# Recognizing the InsF protein with a minibinder

A tryptophan, its broad indole ring carried on a loop, marked this site on the IS3 element protein InsF from Gammaproteobacteria. The target sequence may represent a single domain, and the binder was an 80-residue miniprotein. All structures and outcomes here were computed, with no affinity measurement behind them.

Target: MRNSVSQVTDITYIRIHEGWLYLAVVIDLFSRLVVGWPMKSRITTDLVLDALLMALLRRNPKNKVLIHSDQGSQYTSHEWQTFLKHHNLESSMSRRGNCHDNAVAESFFQLLKRERIKKKIYLSRDEAKSDIFEYIEMFYNSKRRHGSIGQCSPLEYEMTHQQMAKYV

Starting binder: EPSVPVRQLILKMRAVIEDPNIKESIKNMLREKIRIFENEEEDPIDVLGKIIKRLENEKTPILKILLEYAQRLKRDFEAQ

The predicted pose of the binder on its target:
């Protein structure tokens, strides 16, 4: 049965003049759409929970959602597990090695860094957040074509397949 | 232009507006608050407070999730 939605979540950091900015993402493994992407100054449980809330709000899932993560402490915490249970989410924690799921998040981070951040050291946290928002929402999700999904952007792929799926 | 956390909230509010099971009165409130955010007409903390108050007794699952998200964002702004 293909009614389950699989997503991957991971964290990266971005250099800013004030120090570091941390980006958590939740990415849909079917469409490659980035559905959650909060940014904060610290790696905390709050950062990863906000990513899941964003994903839930964007997807409004009707079916079970499987969340893939690494074994980081933020993903093994009691608070994380309680949150997943409360929101009917299931975890799948990579034992060093669900390379395919981890590779999706890693590939996105490489694209972000190579295509937008490059060699920048942002002057402020707000400048970085604005630049990354524009990349994710205005370019990556809506316009950036991907060979793995038939030369569609993630949003185009979602709309095409969402329309077909909801009339069965 | 509003801050990124507010712009992210706007995207989530628009997704909720598209849910056919949500009362139109709530959708209209969300549309109005989006306009206020976009035009920066009020302090985001105050706008968030009004959203939270309007949603605090709603039982629809997606609205409870939006409430939780709004509460967390308001706390983030208040901590700065």
């Amino acid at each position: 049965m293909r009614n389950s939605v699989s997503q991957v979540t991971d964290i990266t950091y971005i250099r800013i003049h004030e120090g570091w900015l941390y980006l958590a993402v939740v990415i849909d493994l079917f469409s490659r759409l980035v559905v959650g992407w909060p940014m904060k100054s610290r790696i905390t449980t709050d950062l990863v929970l906000d990513a899941l809330l964003m994903a839930l709000l964007r997807r409004n899932p009707k079916n079970k959602v499987l969340i893939h993560s690494d074994q980081g402490s933020q993903y093994t915490s009691h608070e994380w597990q309680t949150f997943l249970k409360h929101h009917n989410l299931e975890s799948s924690m990579s034992r060093r090695g669900n390379c395919h799921d981890n590779a999706v998040a890693e590939s996105f981070f490489q694209l972000l860094k190579r295509e937008r951040i490059k060699k920048k050291i942002y002057l402020s946290r707000d400048e970085a957040k604005s630049d990354i928002f524009e990349y994710i929402e205005m370019f990556y999700n809506s316009k950036r074509r991907h060979g793995s999904i038939g030369q569609c952007s993630p949003l185009e792929y979602e709309m095409t397949h969402q329309q077909m799926a909801k009339y069965v | 232009e509003p801050s990124v956390p507010v712009r992210q909230l706007i995207l989530k509010m628009r997704a909720v507006i598209e849910d056919p099971n949500i009362k139109e009165s709530i959708k209209n409130m969300l549309r109005e608050k989006i306009r206020i955010f976009e035009n920066e007409e009020e302090d985001p903390i105050d706008v968030l407070g009004k959203i939270i108050k309007r949603l605090e007794n709603e039982k629809t699952p997606i609205l409870k999730i939006l409430l939780e998200y709004a509460q967390r964002l308001k706390r983030d702004f208040e901590a700065q």

The binder presented helices 1 and 4 to the target. Below, edited residues belong to the binder, and the partners they touch belong to the target. Each variant was built on the running best, initially the starting binder, and compared with it.

## 1. Val16Leu + Asp19Thr + Arg72Lys

Val16 in helix 1 grazed Leu57, and loop residue Asp19 hydrogen-bonded to Asn60. Arg72 in helix 4 formed salt bridges with Asp46 and Asp50, bonded to the Asp46 backbone and lay against Leu49. The variant ranked far lower and yielded no reliable binding geometry. Lysine keeps the charge without arginine's fan of hydrogen-bond donors, but any of the edits could have been responsible.

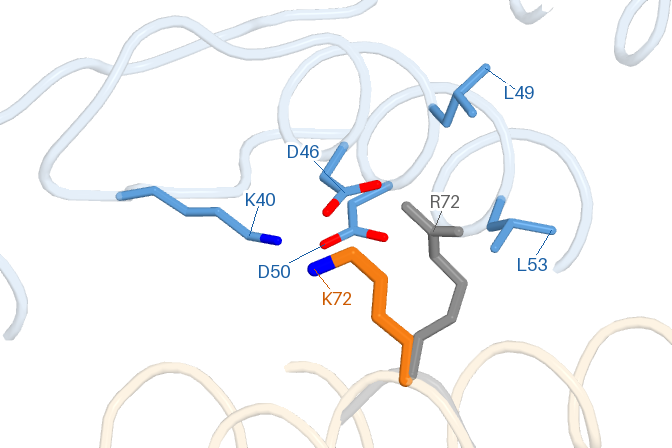
Arg72Lys near target Asp46 and Asp50, laid onto the earlier pose, with the old side chain gray, the new one orange and target residues blue. Only one of the repeated predictions is pictured each time, with dashes for its possible hydrogen bonds; the description keeps to bonds found in a majority of the models.

## 2. Glu68Lys + Asp76Glu

In helix 4, Glu68 rested on Leu53 and hydrogen-bonded to His87, while Asp76 paired with Lys40 near the like-charged Asp50. The edits were predicted to be strongly deleterious, and the binder could not be placed with confidence. Charge reversal at 68 or a longer acid at 76 may have upset the polar contacts.

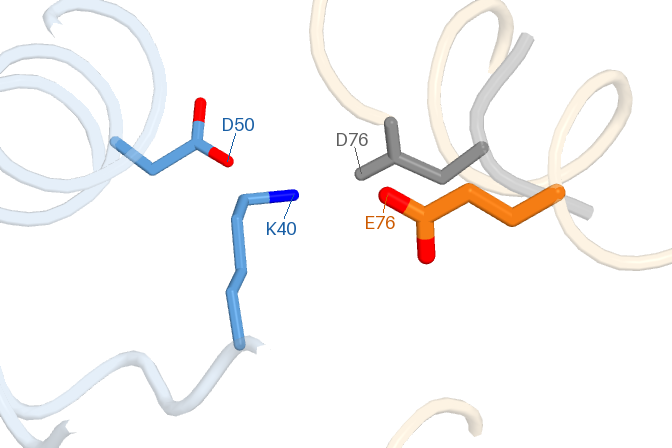
Asp76Glu beside target Lys40 and Asp50.

## 3. Gln8Ala + Leu11Lys

In helix 1, Gln8 hydrogen-bonded to the backbone of Trp37 and touched its ring, Met54 and Phe133. Leu11 lay against Phe133 and Glu137. Predicted affinity was lower, with no dependable pose. Alanine cannot make that hydrogen bond, and lysine would bring charge to an aromatic surface, so either could have hurt.

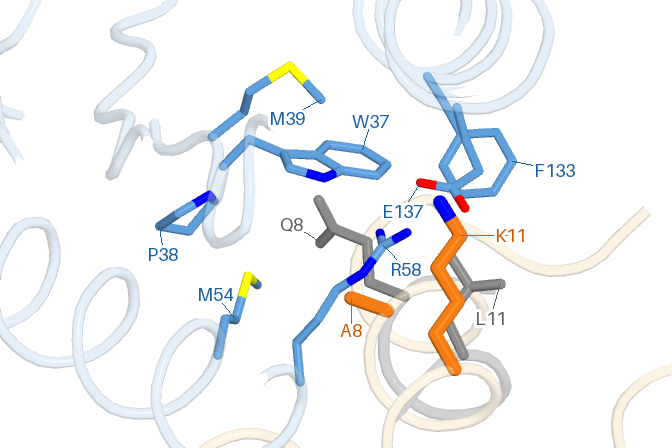
Gln8Ala + Leu11Lys laid onto the earlier pose, near target Trp37, Met54, Phe133 and Glu137.

## 4. Pro5Glu + Lys50Gln + Ile65Thr

Pro5 in helix 1 and Lys50 in helix 3 had no lasting partners, while Ile65 in helix 4 covered Leu56 and Leu57. The modelled interaction became much stronger, and this variant became the running best. Glu5 gained a salt bridge with Lys129, Thr65 retained both leucines, and Gln50 stayed off the interface. The new charge pair plausibly helped, although no edit was tested alone.

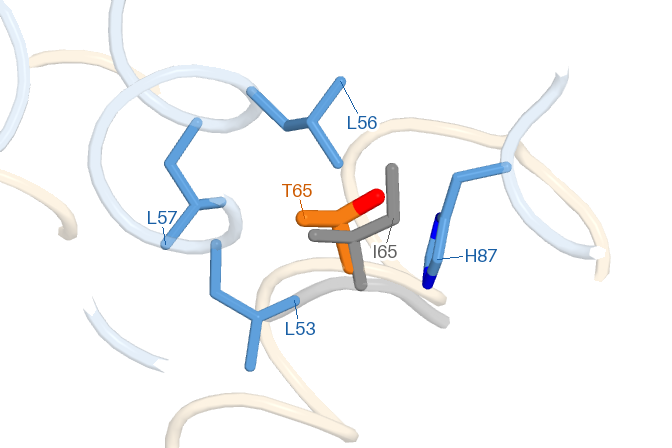
Ile65Thr among target Leu53, Leu56, Leu57 and His87.

## 5. Glu5Ala + Glu68Tyr

Glu5 paired with Lys129, and Glu68 met Leu53 and His87. Replacing both acids was predicted to be very damaging. Ala5 had no stable partner, and Tyr68 kept only Leu53. The lost polar contacts may have mattered together, as may the removal of negative charge.

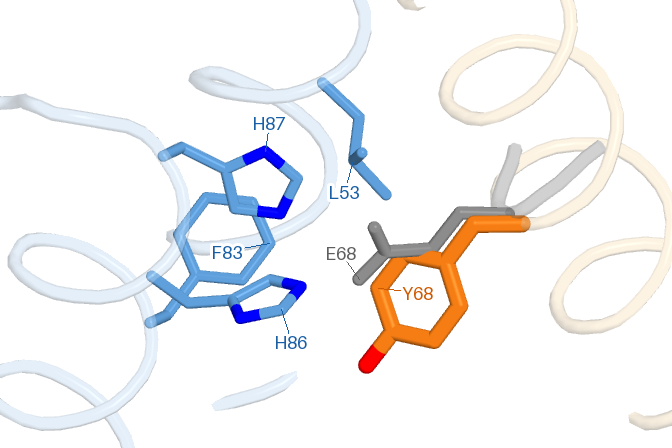
Glu68Tyr near target Leu53, Phe83 and His87.

## 6. Ile62Leu + Glu68Ser + Arg72His

Ile62 in helix 4 now touched only Asn60. Glu68 bonded to His87, and Arg72 bridged Asp46 and Asp50. The combination was predicted to be neutral and was not kept. Leu62 reached Leu57, Ser68 lost His87, and His72 hydrogen-bonded to Asp50 while lying against Leu49 and Leu53. Added packing, including binder Thr65 on Leu53, may have offset the polar losses.

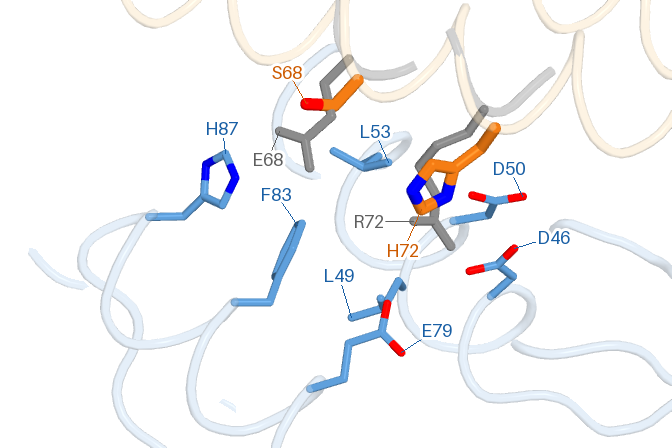
Arg72His + Glu68Ser near target Asp46, Asp50, Leu53 and His87.

## 7. Glu5Ala + Glu68Gln + Tyr69Leu

Glu5 held Lys129, Glu68 held His87, and Tyr69 in helix 4 covered Met54 and Leu57. This variant ranked far lower. Ala5 lost its partner, yet Gln68 and Leu69 kept theirs, and binder Lys12 gained a bond to the target's Val35 backbone. Lost charge or the missing aromatic ring may have contributed; preserving the His87 bond was not enough.

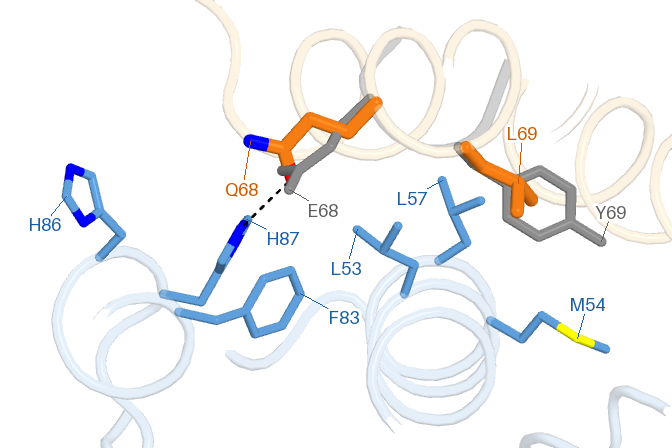
Glu68Gln + Tyr69Leu near target Leu53, Met54, Leu57 and His87.

## 8. Ile62Tyr + Arg72Tyr + Asp76Tyr

Ile62 touched Asn60, while Arg72 and Asp76 faced the charged cluster of Asp46, Asp50 and Lys40. Predicted affinity was much lower, and the binder adopted a different pose. Tyr62 met Leu53 and Leu56, Tyr72 moved to Trp37, Lys129 and Phe133, and Tyr76 to Phe133, Glu134 and Met138. Exchanging complementary charges for bulky rings probably disfavored the original alignment.

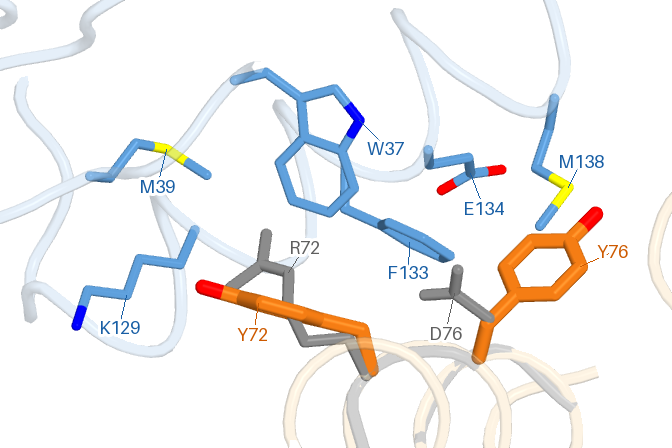
Arg72Tyr + Asp76Tyr near target Trp37, Phe133 and Met138, with the old binder laid onto the new pose.

## 9. Glu68Val + Tyr69Ile

Glu68 met Leu53 and His87, and Tyr69 covered Met54 and Leu57. The modelled interaction weakened. Val68 lost His87, Ile69 traded Met54 for Leu53, and binder Arg72 slipped off Leu49. These short, branched side chains favor helices less and may have covered the surface less well.

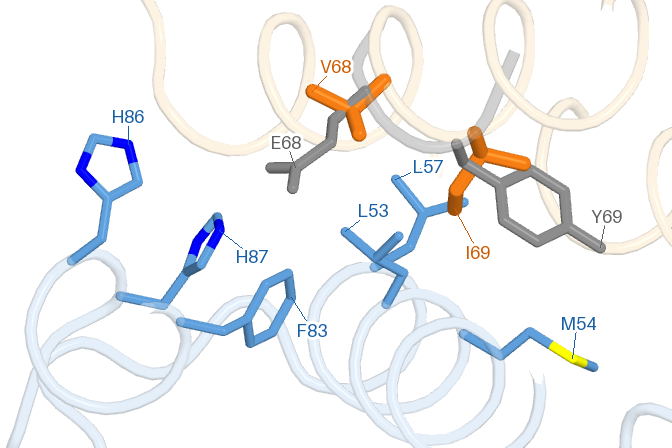
Tyr69Ile + Glu68Val near target Leu53, Met54, Leu57 and His87.

## 10. Asn21Gly + Ile62Leu

Loop residue Asn21 had no persistent partner, and Ile62 touched Asn60. The pair was predicted to be beneficial and was carried forward. Leu62 added Leu57, as in variant 6, while Gly21 remained out of contact. Leucine's more distant branch point may have improved the fit, though glycine could also have eased the loop.

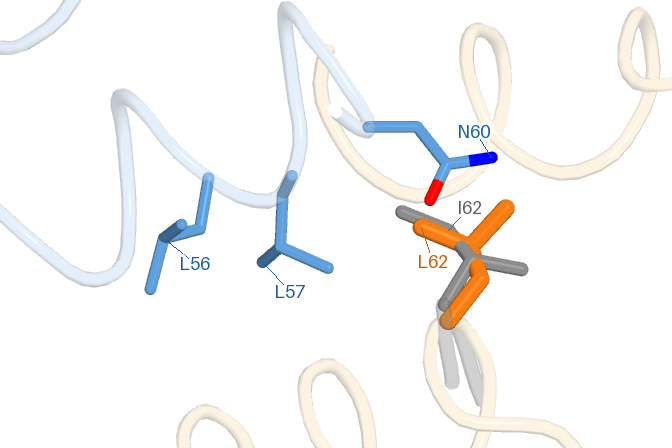
Ile62Leu beside target Leu56, Leu57 and Asn60.

## 11. Val4Tyr + Gln8Lys + Leu11Met

In helix 1, Val4 nestled against Lys129, Ser130 and Phe133, Gln8 bonded to the Trp37 backbone, and Leu11 met Phe133 and Glu137. The variant ranked far lower, and its placement was uncertain. Tyrosine may have crowded the site, or lysine may have been a poor substitute for glutamine's neutral amide.

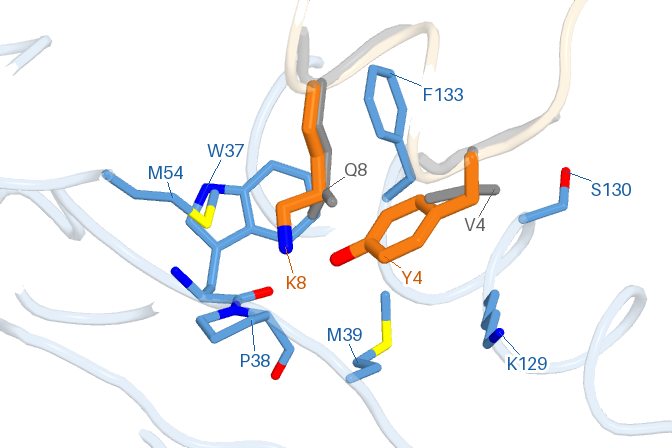
Val4Tyr + Gln8Lys laid onto the earlier pose, near target Trp37, Lys129, Ser130 and Phe133.

## 12. Arg7Lys + Asp19Asn + Leu62Ile

Arg7 in helix 1 lay on Phe133, Asp19 bonded to Asn60, and Leu62 touched Leu57 and Asn60. These conservative edits were predicted to be deleterious. Lys7 kept Phe133, but Asn19 only brushed Asn60 and Ile62 lost Leu57. Both losses could have loosened this end of the interface.

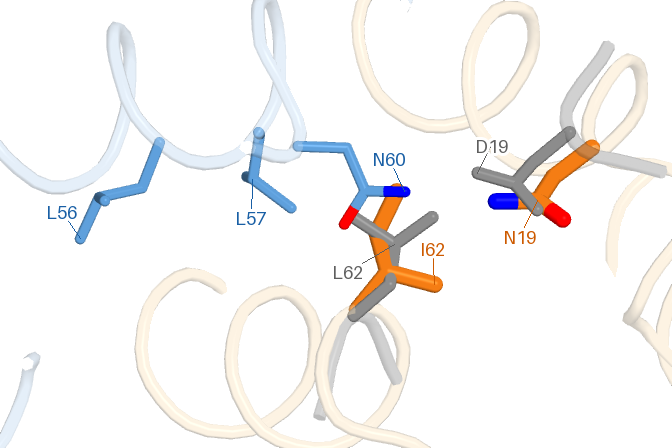
Leu62Ile + Asp19Asn near target Leu57 and Asn60.

## 13. Glu5Pro + Lys59Glu + Leu62Met

Glu5 paired with Lys129, loop residue Lys59 had no regular partner, and Leu62 met Leu57 and Asn60. The modelled interaction became much weaker. Pro5 and Glu59 made no lasting contact, and Met62 kept only Asn60. Losing Lys129 and Leu57 together may have weakened both ends of the interface.

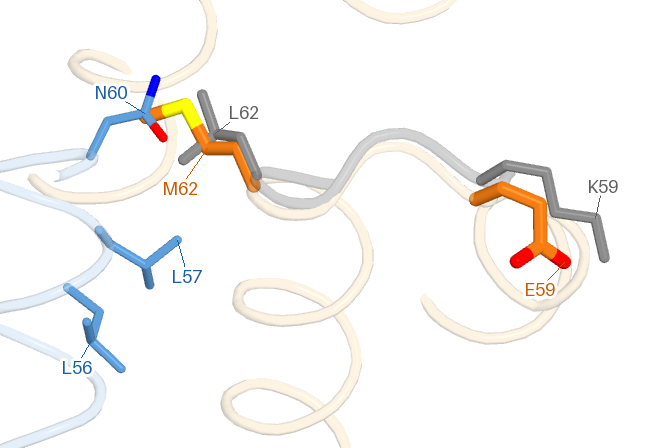
Leu62Met + Lys59Glu with target Leu56, Leu57 and Asn60.

## 14. Glu68Leu + Tyr69Lys

Glu68 bonded to His87, and Tyr69 here spanned Leu53, Met54 and Leu57. Predicted affinity fell sharply. Leu68 lost His87 and Lys69 lost Met54, although binder Arg7 gained a hydrogen bond to Ser130. A flexible, charged chain was probably poor cover for this hydrophobic patch.

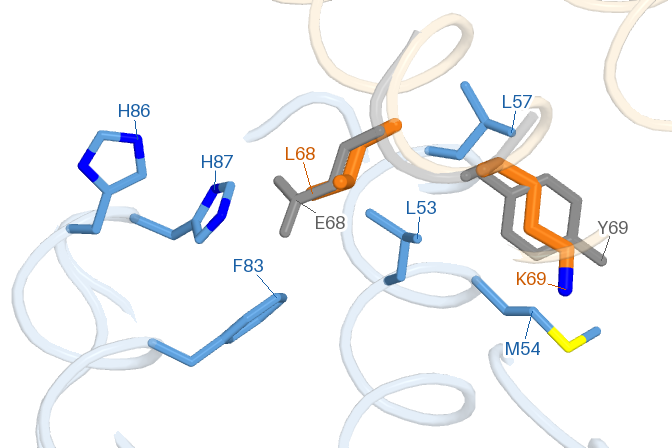
Tyr69Lys + Glu68Leu near target Leu53, Met54, Leu57 and His87.

## 15. Lys12Val + Phe37Leu

Lys12 in helix 1 lay against Met54 and Leu57, close to the like-charged Arg58. Binder Phe37 in helix 2 made no sustained target contact. The variant ranked higher and became the running best. Val12 preserved the packing without the positive charge, which likely relieved repulsion. Leu37 stayed off the interface, but an indirect contribution remained possible.

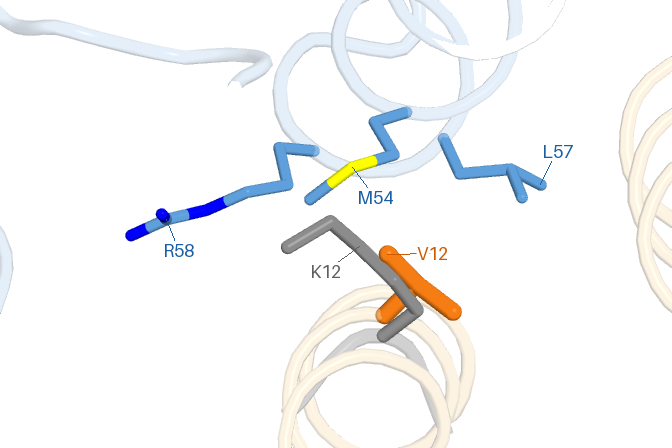
Lys12Val beside target Met54, Leu57 and Arg58.

## 16. Arg7Tyr + Leu62Phe + Arg72Ser

Arg7 lay on Phe133, Leu62 met Leu57 and Asn60, and Arg72 bridged Asp46 and Asp50. The edits were predicted to be tolerated, leaving the running best in place. Tyr7 and Phe62 kept the same partners, while Ser72 only hydrogen-bonded to Asp50. Binder Val4 gained Trp37 and Thr65 gained His87, though Leu11 left Phe133. As in variant 6, packing may have compensated for the missing salt bridges.

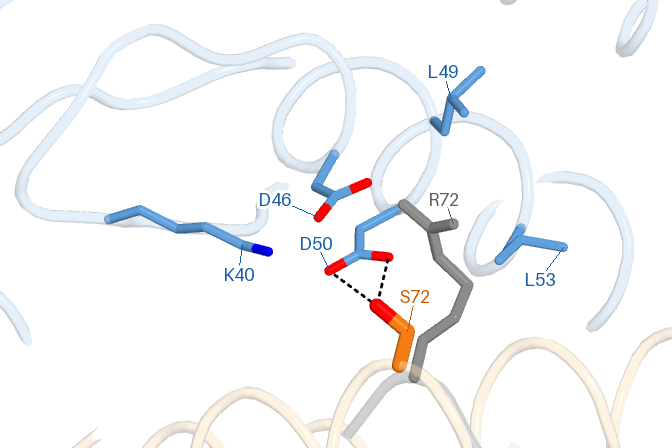
Arg72Ser near target Asp46, Leu49 and Asp50.

## 17. Glu5Pro + Leu62Arg

Glu5 paired with Lys129, and Leu62 touched Leu57 and Asn60. Predicted affinity was about the same, and the edits were not retained. Pro5 lost the salt bridge, while Arg62 kept both partners and added a hydrogen bond to the Leu57 backbone. That gain may have balanced the loss, or the salt bridge may have mattered little in this background.

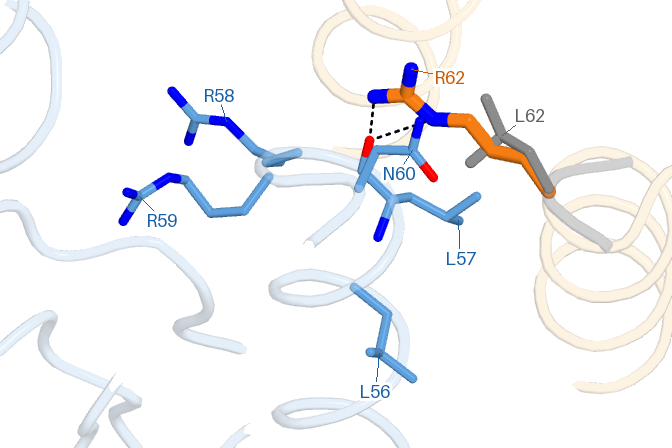
Leu62Arg near target Leu57, Arg58 and Asn60.

## 18. Glu68Tyr + Tyr69Leu + Arg72Gln

Glu68 bonded to His87, Tyr69 spanned Leu53, Met54 and Leu57, and Arg72 engaged Asp46, Asp50 and Leu49. The variant ranked lower. Tyr68 lost His87, Leu69 lost Met54, and Gln72 held only a hydrogen bond to Asp50. Since similar polar losses had been tolerated in variant 6, the missing ring at 69 was a plausible cause.

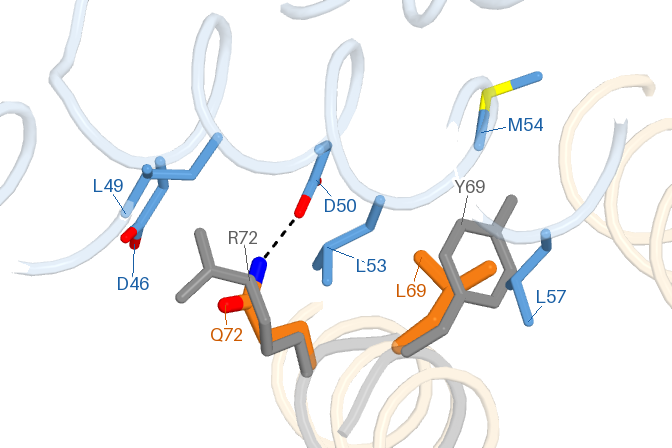
Tyr69Leu + Arg72Gln near target Asp46, Asp50, Met54 and Leu57.

## The resulting design

Variant 15 was the overall best, ranking far above the start with a confidently predicted interface. It carried Pro5Glu + Lys12Val + Asn21Gly + Phe37Leu + Lys50Gln + Ile62Leu + Ile65Thr.

Final binder: EPSVEVRQLILVMRAVIEDPGIKESIKNMLREKIRILENEEEDPIDVLGQIIKRLENEKTPLLKTLLEYAQRLKRDFEAQ

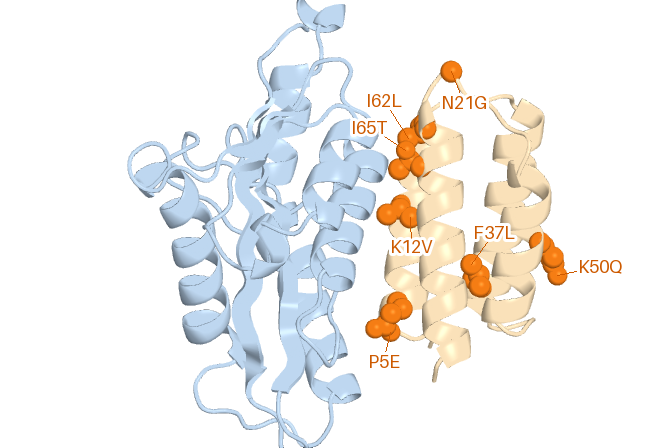
The final complex, with the target pale blue, the binder pale orange and side chains that differ from the start as orange spheres.

## What this target wants from a binder

Because edits always came in groups, these preferences are inferences. The predictions favored covering target Leu53, Met54, Leu56 and Leu57 with binder Tyr69, Val12, Thr65, Leu66 and Leu62. Every variant replacing Tyr69 ranked lower, though each also changed Glu68. Position 62 accepted several chemistries and fared best when it reached Leu57.

Around target Trp37 and Phe133, the predictions favored a compact Val4, the amide of Gln8 and a hydrophobic Leu11. At the polar rim they favored binder Glu5 by Lys129, Asp19 by Asn60, Glu68 by His87 and Asp76 by Lys40. Arg72 suited target Asp46 and Asp50, although histidine or serine was tolerated there alongside other edits, as was losing Glu5 or Glu68.

The predictions argued against lysine on the hydrophobic patches or beside target Arg58, against tyrosines replacing the charges at binder positions 72 and 76, and against giving up contacts without gaining others.